Target, a phosphoesterase from Bacillaceae: MRVIVVSDTHLPKGRRVLPEKLIRDIQTCQLVIHCGDFHTIETFERMKLYADLLAVYGNVDDSQIVEVLSFKEIVELEGVKVGVTHGHGKGKTTLKRVMDLFTNQDVDLVLFGHSHIPFHEKINGKTYFNPGSPTDKRREKYFSYGILTIQDNLFTIRHEWIEE

Starting binder, a nanobody numbered sequentially along its chain: QVQLQESGGGLVQAGGSLRLSCAASRSLFGVYAMNWYRQPPGMQRELVATIASRGSTDYADSVKGRFTISRDRARNTVYLQMNSLKPEDTGVYYCNAKAYRRINLPDNDYWGQGTQVTVSS

A model of the two together, with the target as the first chain:
Amino acid sequence: MRVIVVSDTHLPKGRRVLPEKLIRDIQTCQLVIHCGDFHTIETFERMKLYADLLAVYGNVDDSQIVEVLSFKEIVELEGVKVGVTHGHGKGKTTLKRVMDLFTNQDVDLVLFGHSHIPFHEKINGKTYFNPGSPTDKRREKYFSYGILTIQDNLFTIRHEWIEE
Amino acid sequence: QVQLQESGGGLVQAGGSLRLSCAASRSLFGVYAMNWYRQPPGMQRELVATIASRGSTDYADSVKGRFTISRDRARNTVYLQMNSLKPEDTGVYYCNAKAYRRINLPDNDYWGQGTQVTVSS
């Protein structure tokens, strides 16, 4: 099972467009997981035209997105338990807020966004992964997204870097 | 609220055609396949057609070559085109959506209410 992990697309802000590399990967995957901040309902609906979409809402998503998505989801994908949240909120760092949500949850992999900072670490038996942003890298060197492969209750996850 | 809504059923003569529609709610979570089932009078519900996320289709042997499943992602709608209808195709037709299992929530396939198809000889 090949899954594209993306977050913080913020379209169409500033005439941003999805990178061609990401579009090709989406067109060949089984599932897209979006960790929030589509910005508009139109962007959310357009992404659903490309692939099956599993998503949560983020802090800049409009009210129509918030009406149809959850703050947090936990799903089983081919035996792997995956938690998904955006990571927005008050106080603490993004990572600490995300860890507070999932510390007592039976999950193997936690996907989040919000900070636009690529992150990949195993902490207390759980893998935490932030794909970064494919359209808004802030101070990061590269735009990015994630590639998640799941087979037989095992997974691998990595960043895909987009060089300018 | 209604998560899947079938329409397009009715009475038709043998050899006729019908097109069923299934409108899906935007609120459906983690769907990876859409299906049509039917329940003939006095019988168990049986799978008729399936469409997976990459567009691959599969059909029950009894309907191959006569029925076509299709999906319009922009309208969140799945169709069943039924041609060369036979009295044996009579039954209640249900739309079904298969979804990834959510942890700590009830497992959910999504089901419509059904639409009656009656094929007269």
């Amino acid at each position: 099972m090949r899954v594209i992990v993306v977050s913080d697309t913020h379209l169409p802000k500033g005439r941003r467009v999805l990178p061609e590399k990401l579009i090709r990967d989406i067109q060949t995957c089984q599932l897209v997981i979006h960790c929030g901040d589509f910005h508009t309902i139109e962007t959310f609906e357009r992404m659903k035209l490309y692939a099956d979409l599993l998503a949560v809402y983020g802090n800049v998503d409009d009210s129509q997105i918030v009406e149809v998505l959850s703050f947090k989801e936990i799903v089983e994908l081919e035996g792997v338990k995956v938690g998904v949240t955006h990571g927005h909120g008050k106080g603490k760092t993004t990572l600490k807020r995300v860890m507070d949500l999932f510390t007592n949850q039976d999950v193997d992999l936690v996907l989040f966004g919000h900070s636009h900072i690529p992150f990949h670490e195993k902490i207390n038996g759980k893998t935490y992964f932030n794909p970064g942003s494919p359209t808004d890298k802030r101070r990061e060197k590269y735009f990015s997204y994630g590639i998640l492969t799941i087979q037989d209750n095992l997974f691998t996850i990595r960043h895909e870097w987009i060089e300018e | 609220q209604v998560q899947l809504q079938e329409s397009g059923g009715g009475l038709v003569q043998a050899g006729g055609s019908l097109r069923l529609s299934c409108a899906a709610s935007r609120s459906l979570f983690g769907v990876y396949a859409m299906n049509w089932y039917r329940q003939p009078p006095g019988m168990q519900r049986e799978l008729v057609a399936t469409i997976a996320s990459r567009g691959s289709t599969d059909y029950a042997d009894s309907v191959k070559g006569r029925f076509t499943i299709s999906r319009d992602r922009a309208r969140n709608t799945v169709y069943l085109q039924m041609n060369s209808l036979k009295p044996e195709d009579t039954g209640v037709y249900y739309c079904n959506a298969k979804a990834y299992r959510r942890i700590n929530l009830p497992d959910n396939d999504y089901w419509g209410q059904g639409t009656q198809v009656t094929v007269s000889s």

The site combines a hydrophobic patch (target M1, L31, L77), the strand running from E73 to L77, and loops around C29 and D52. The binder's CDR3 lies along the strand, while CDR2 and the framework residues R71 and R73 gather near target D52. Every structure and outcome here is a computed view of the interface, not a laboratory measurement. Each trial mutates the best design so far, called the reference.

## Trial 1: V31N/Y100E

Problem. Binder V31 in CDR1 grazes target D52, and Y100 in CDR3 rests on target M1, L31 and L77. Does V31N/Y100E leave predicted binding better or worse?

Solution. Far worse, with no reliable pose. Burying a charge against hydrophobic side chains is costly, so Y100E is the likelier cause, though neither mutation is tested alone.

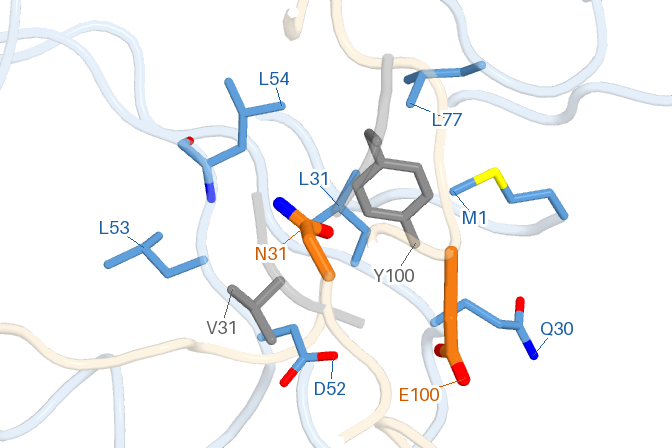
V31N/Y100E overlaid on the reference pose near target M1, L31, D52 and L77, with old side chains gray, new ones orange and target residues blue. Dashes in these pictures mark polar contacts in a single prediction; the text goes by what most predictions agree on, which may be fewer bonds.

## Trial 2: R101Y/R102K

Problem. In CDR3, R101 forms a backbone hydrogen bond and a salt bridge with target E76, while R102 pairs with target E73. Does R101Y/R102K improve modelled binding?

Solution. No, it declines sharply, and the binder finds no settled position. Tyrosine removes a charge facing an acidic strand, and lysine offers fewer hydrogen bonds than arginine; either could matter.

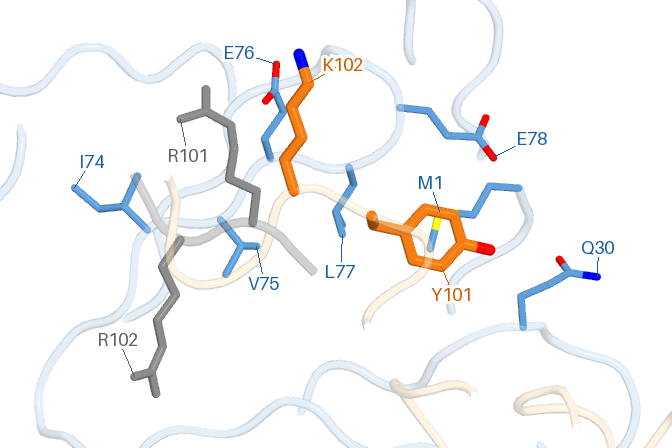
R101Y/R102K overlaid on the reference pose beside target I74 to E78.

## Trial 3: G30F/I103S

Problem. Binder G30 in CDR1 has no lasting contact. I103 in CDR3 bonds backbone to backbone with target I74 and lies against I74, V75, E76 and K81. Does G30F/I103S cost any predicted binding?

Solution. Yes, a great deal, and the pose becomes uncertain. Serine offers little packing surface, while phenylalanine may crowd a loop that needs glycine's flexibility.

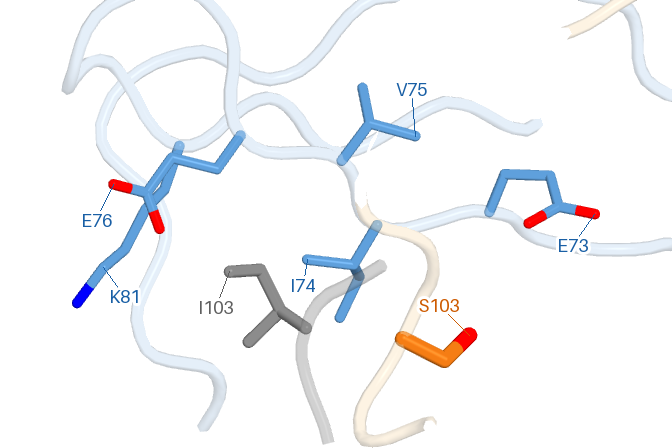
I103S beside target I74, V75, E76 and K81.

## Trial 4: Y100R/R102S

Problem. Binder Y100 covers the hydrophobic patch, and R102 pairs with target E73. Does Y100R/R102S compromise expected binding?

Solution. Yes, severely; no dependable complex emerges. The pair puts a charge on the patch and removes a salt bridge, both plausible penalties.

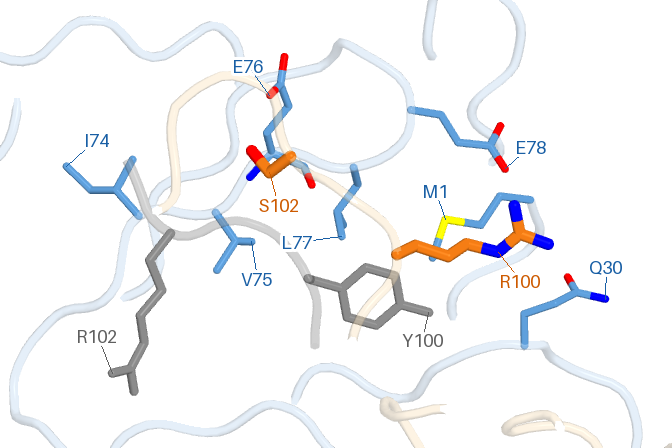
Y100R/R102S overlaid on the reference pose near target M1, V75 and L77.

## Trial 5: I103M/N104S

Problem. Binder I103 sits against the target strand, and its neighbor N104 only brushes target Q105. Is predicted binding better or worse with I103M/N104S?

Solution. Much worse, without a trustworthy pose. Methionine is hydrophobic too, but lacks the branching that helps isoleucine hold an extended backbone. That may matter here, although N104S could also contribute.

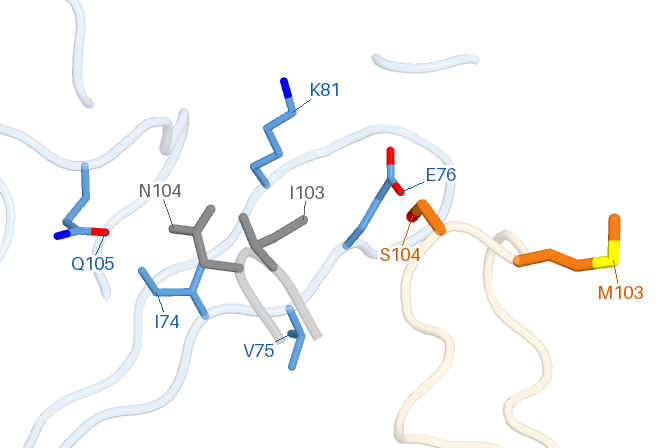
I103M/N104S overlaid on the reference pose near target I74, K81 and Q105.

## Trial 6: R54Y

Problem. Binder R54 in CDR2 hydrogen bonds to the backbone of target Q27 and C29. Does R54Y improve computed binding?

Solution. No, it falls steeply, and this mutation alone unsettles the pose. Arginine's flexible reach and hydrogen bond donors suit backbone carbonyls, which a rigid ring probably cannot engage in the same way.

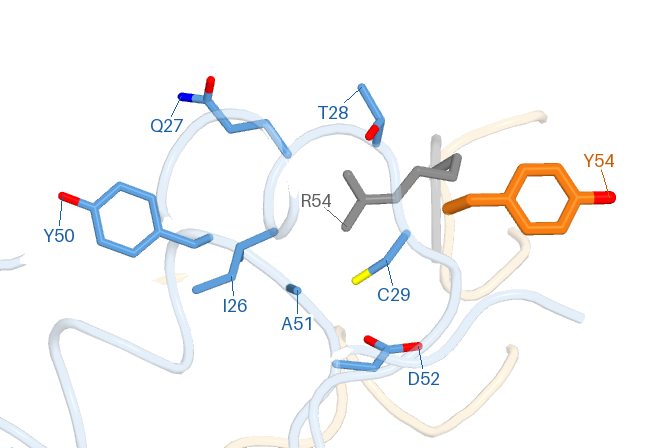
R54Y overlaid on the reference pose near target Q27, T28 and C29.

## Trial 7: S53H/R54F

Problem. Binder S53 touches and hydrogen bonds to target D52, next to R54 and its bonds to the target backbone. Does S53H/R54F cost any modelled binding?

Solution. Yes, the loss is large and the placement unclear. Phenylalanine's side chain cannot donate hydrogen bonds, and the result echoes R54Y, so the effect of S53H remains unknown.

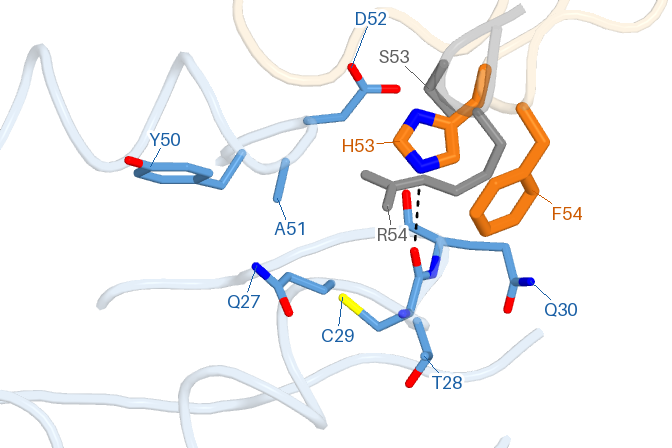
S53H/R54F near target Q27, C29 and D52.

## Trial 8: R101F

Problem. Binder R101 meets target E76 through both backbone and side chain. Does R101F compromise predicted binding?

Solution. Yes, heavily, leaving no credible pose. Phenylalanine could in principle keep the backbone bond, so the lost charge or the ring's shape is the likely problem. R101Y may have had the same effect in trial 2.

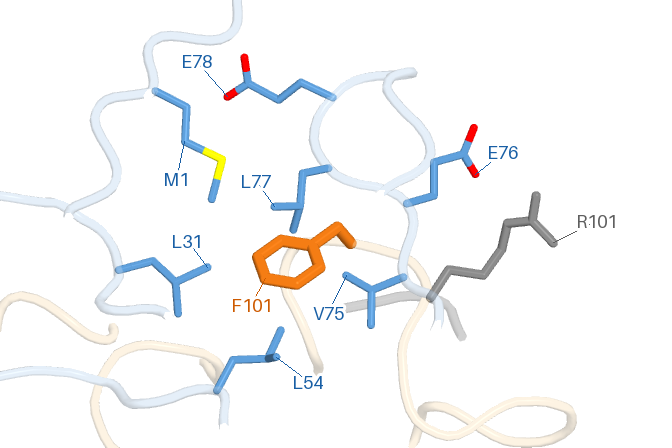
R101F overlaid on the reference pose near target V75, E76 and L77.

## Trial 9: S27Y/Y100W

Problem. Binder S27 in CDR1 makes no steady contact, while Y100 covers target M1, L31 and L77. Does S27Y/Y100W leave expected binding better or worse?

Solution. Better, and this becomes the reference. Y27 settles against target F44, V68 and L69 and hydrogen bonds to the backbone of L53 and A55. W100 keeps the patch and adds target V75. Both rings plausibly help by burying hydrophobic surface, though their shares are not separated.

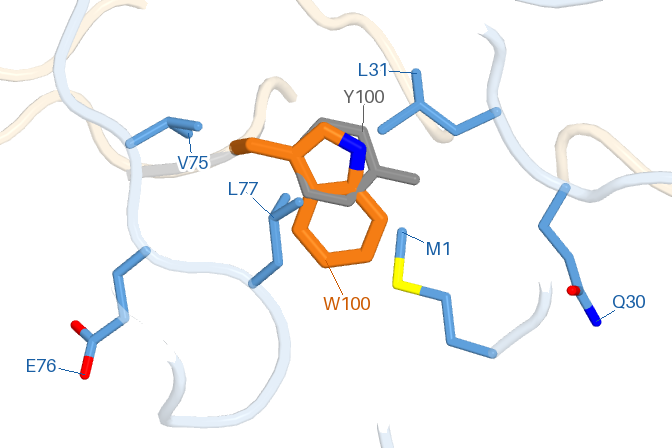
Y100W among target M1, L31, V75 and L77.

## Trial 10: Y27D/L105S

Problem. Binder Y27 now lies on target F44, V68 and L69, while L105 in CDR3 skims target E73. Does Y27D/L105S improve predicted binding?

Solution. No, it drops greatly, with no well-defined pose. Aspartate replaces a ring with a charge beside hydrophobic residues, a likely penalty, though L105S might also disturb CDR3.

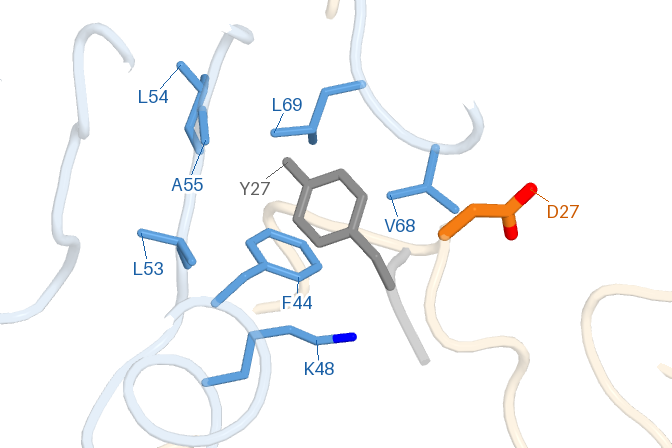
Y27D near target F44, L53, V68 and L69.

## Trial 11: F29S/W100Y

Problem. Binder F29 in CDR1 contacts target L54 and E73, and W100 covers the patch and target V75. Does F29S/W100Y cost any computed binding?

Solution. No, it gains, and both mutations carry forward. S29 hydrogen bonds to the backbone of target A55, and Y100 keeps the patch without V75. Binder G30 gains a backbone bond with target L53, while Y27 trades packing on L69 for L53. CDR1 seems to reseat itself, and tryptophan is evidently dispensable at position 100.

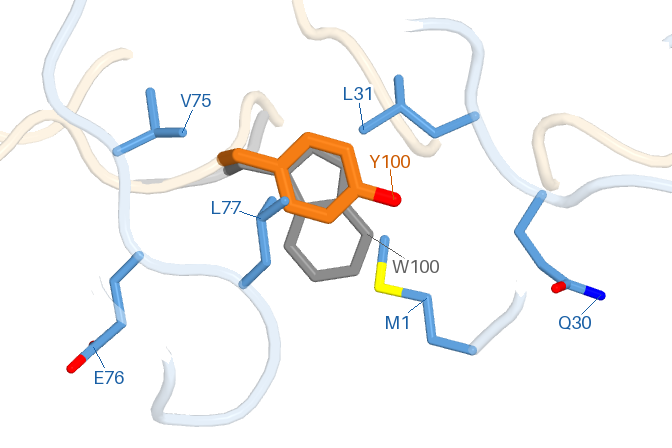
W100Y among target M1, L31, V75 and L77.

## Trial 12: R54A/I103E

Problem. Binder R54 bonds to the backbone of target Q27 and C29 and leans on C29. I103 bonds to target I74 and packs against I74, V75 and K81. Does R54A/I103E compromise modelled binding?

Solution. Yes, though the pose survives. A54 hardly reaches target C29, and E103 keeps only its contacts with I74. Binder Y100 picks up target V75, but R101 loses its salt bridge to E76. The thinner contacts probably explain the decline, and neither original side chain is indispensable for docking this reference.

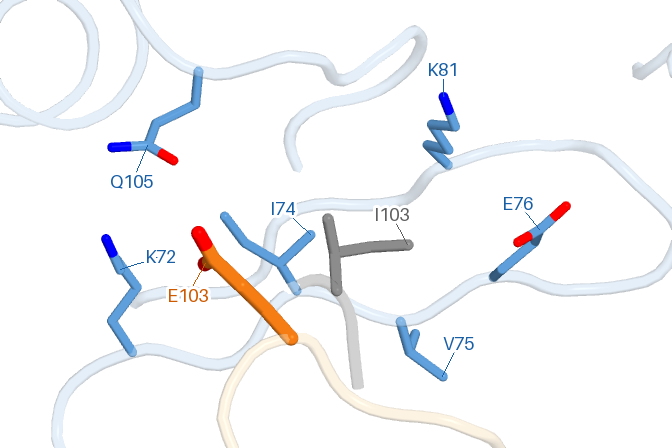
I103E beside target I74, V75, E76 and K81.

## Trial 13: Y100W/R101Y

Problem. Binder Y100 sits on the patch, with R101 paired to target E76. Is predicted binding better or worse after Y100W/R101Y?

Solution. Far worse, and no convincing pose remains. Tryptophan was accommodated in trial 9, whereas every ring tried at position 101 accompanies a large loss, so suspicion falls on R101Y.

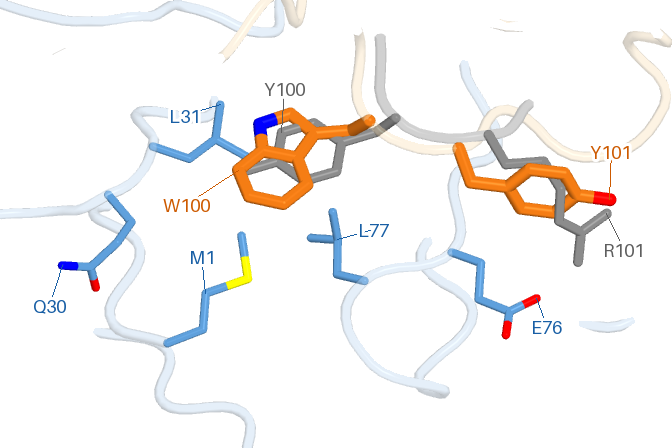
Y100W/R101Y near target M1, L31, E76 and L77.

## Trial 14: G30E/R54L

Problem. Binder G30 now shares a backbone bond with target L53, and R54 holds the backbone of target Q27 and C29. Does G30E/R54L improve expected binding?

Solution. No, it declines greatly, and the pose is unresolved. Glutamate may obstruct CDR1's close approach. Since alanine at position 54 left a pose intact, leucine's nonpolar bulk may also do harm beyond the lost hydrogen bonds.

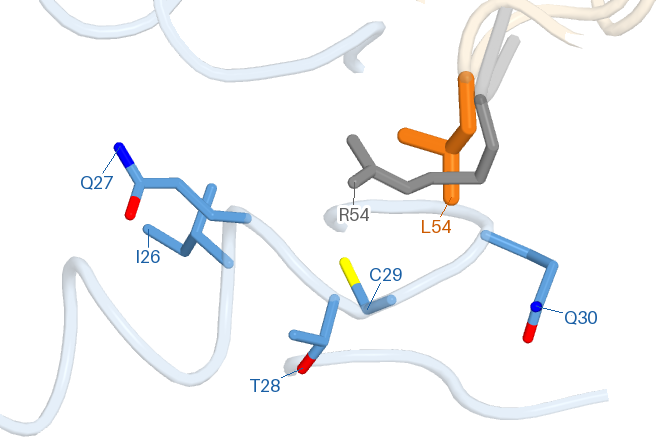
R54L overlaid on the reference pose near target Q27, C29 and Q30.

## Trial 15: Y32R

Problem. Binder Y32 in CDR1 has no persistent contact with the target. Does Y32R cost any predicted binding?

Solution. No, it gains, and this becomes the reference. R32 makes no steady contact either, but binder S53 moves its hydrogen bond from target D52 to the backbone of Q30. The contacts do not clearly explain the gain; loop shape or attraction to nearby acidic residues might.

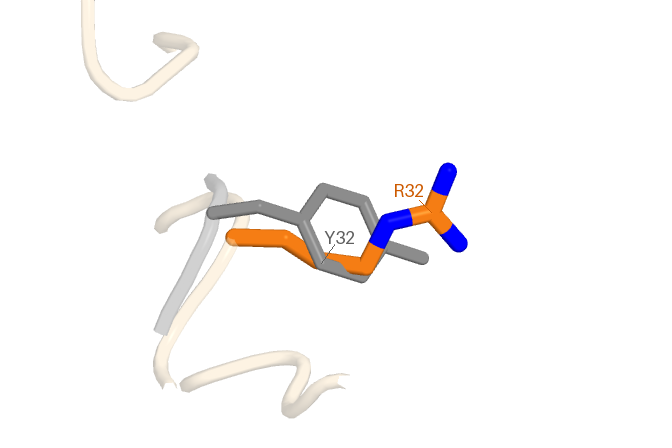
Y32R, with no target residue close enough to be drawn.

## Trial 16: S29F/A52S

Problem. Binder S29 hydrogen bonds to the backbone of target A55, while A52 in CDR2 has no regular contact. Does S29F/A52S compromise computed binding?

Solution. No, it is an improvement, and both mutations are kept. F29 nestles against target F44, L54 and L69, while S52 makes no steady contact. Binder R102 gains target L54, but R26 leaves V68, Y27 leaves F44 and I103 leaves V75. The returning ring finds a more hydrophobic seat than it first had, which may explain why both its removal and its return accompany gains. A52S could also contribute indirectly.

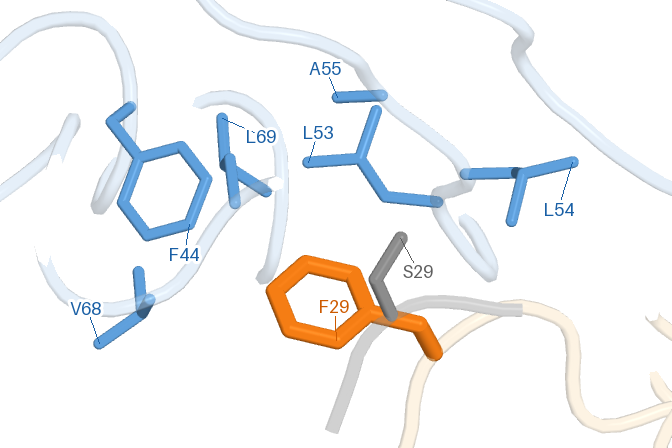
S29F among target F44, L54 and L69.

## What this target wants

The best design comes from trial 16: QVQLQESGGGLVQAGGSLRLSCAASRYLFGVRAMNWYRQPPGMQRELVATISSRGSTDYADSVKGRFTISRDRARNTVYLQMNSLKPEDTGVYYCNAKAYRRINLPDNDYWGQGTQVTVSS

It differs from the start by S27Y/Y32R/A52S and is predicted to bind far better, with a confidently modelled interface.

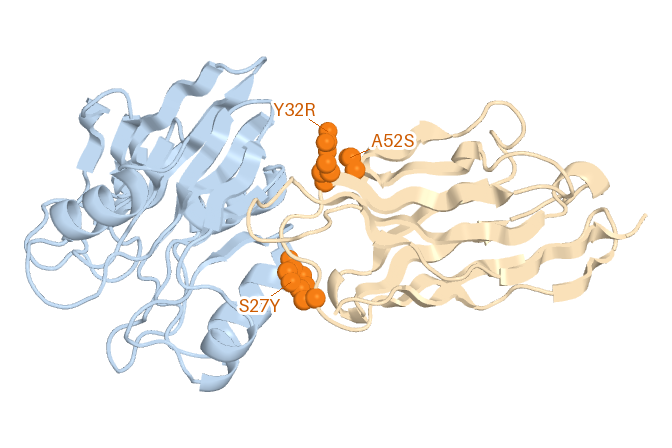
The final complex, with the target pale blue, the binder pale orange and side chains that differ from the start as orange spheres.

The predictions favor aromatic residues on the hydrophobic surfaces. Binder position 100 takes tyrosine or tryptophan over target M1, L31 and L77. Binder Y27 lies against target K48 and L53, and F29 against F44, L54 and L69, although serine also serves at 29. Glycine at binder position 30 accompanies a close backbone bond to target L53.

Along the target strand, they favor binder R101, R102 and I103, which supply backbone bonds to target E76 and I74 and a salt bridge to E73. The salt bridge from R101 is absent in the final model, so it cannot be the whole reason arginine suits that position.

Binder R54 is favored for bonding to the target backbone, finally at T28, with S53 bonding to Q30. Binder R71 and R73 pair with target D52 but are never varied. Binder R32 helps without direct contact, and S52 is never tested alone.

The clearest things to avoid are R54Y and R101F, each predicted to be very damaging by itself. Charges at binder positions 27 and 100, larger residues at 30 and replacements for I103 also look unfavorable, though that evidence comes only from paired mutations.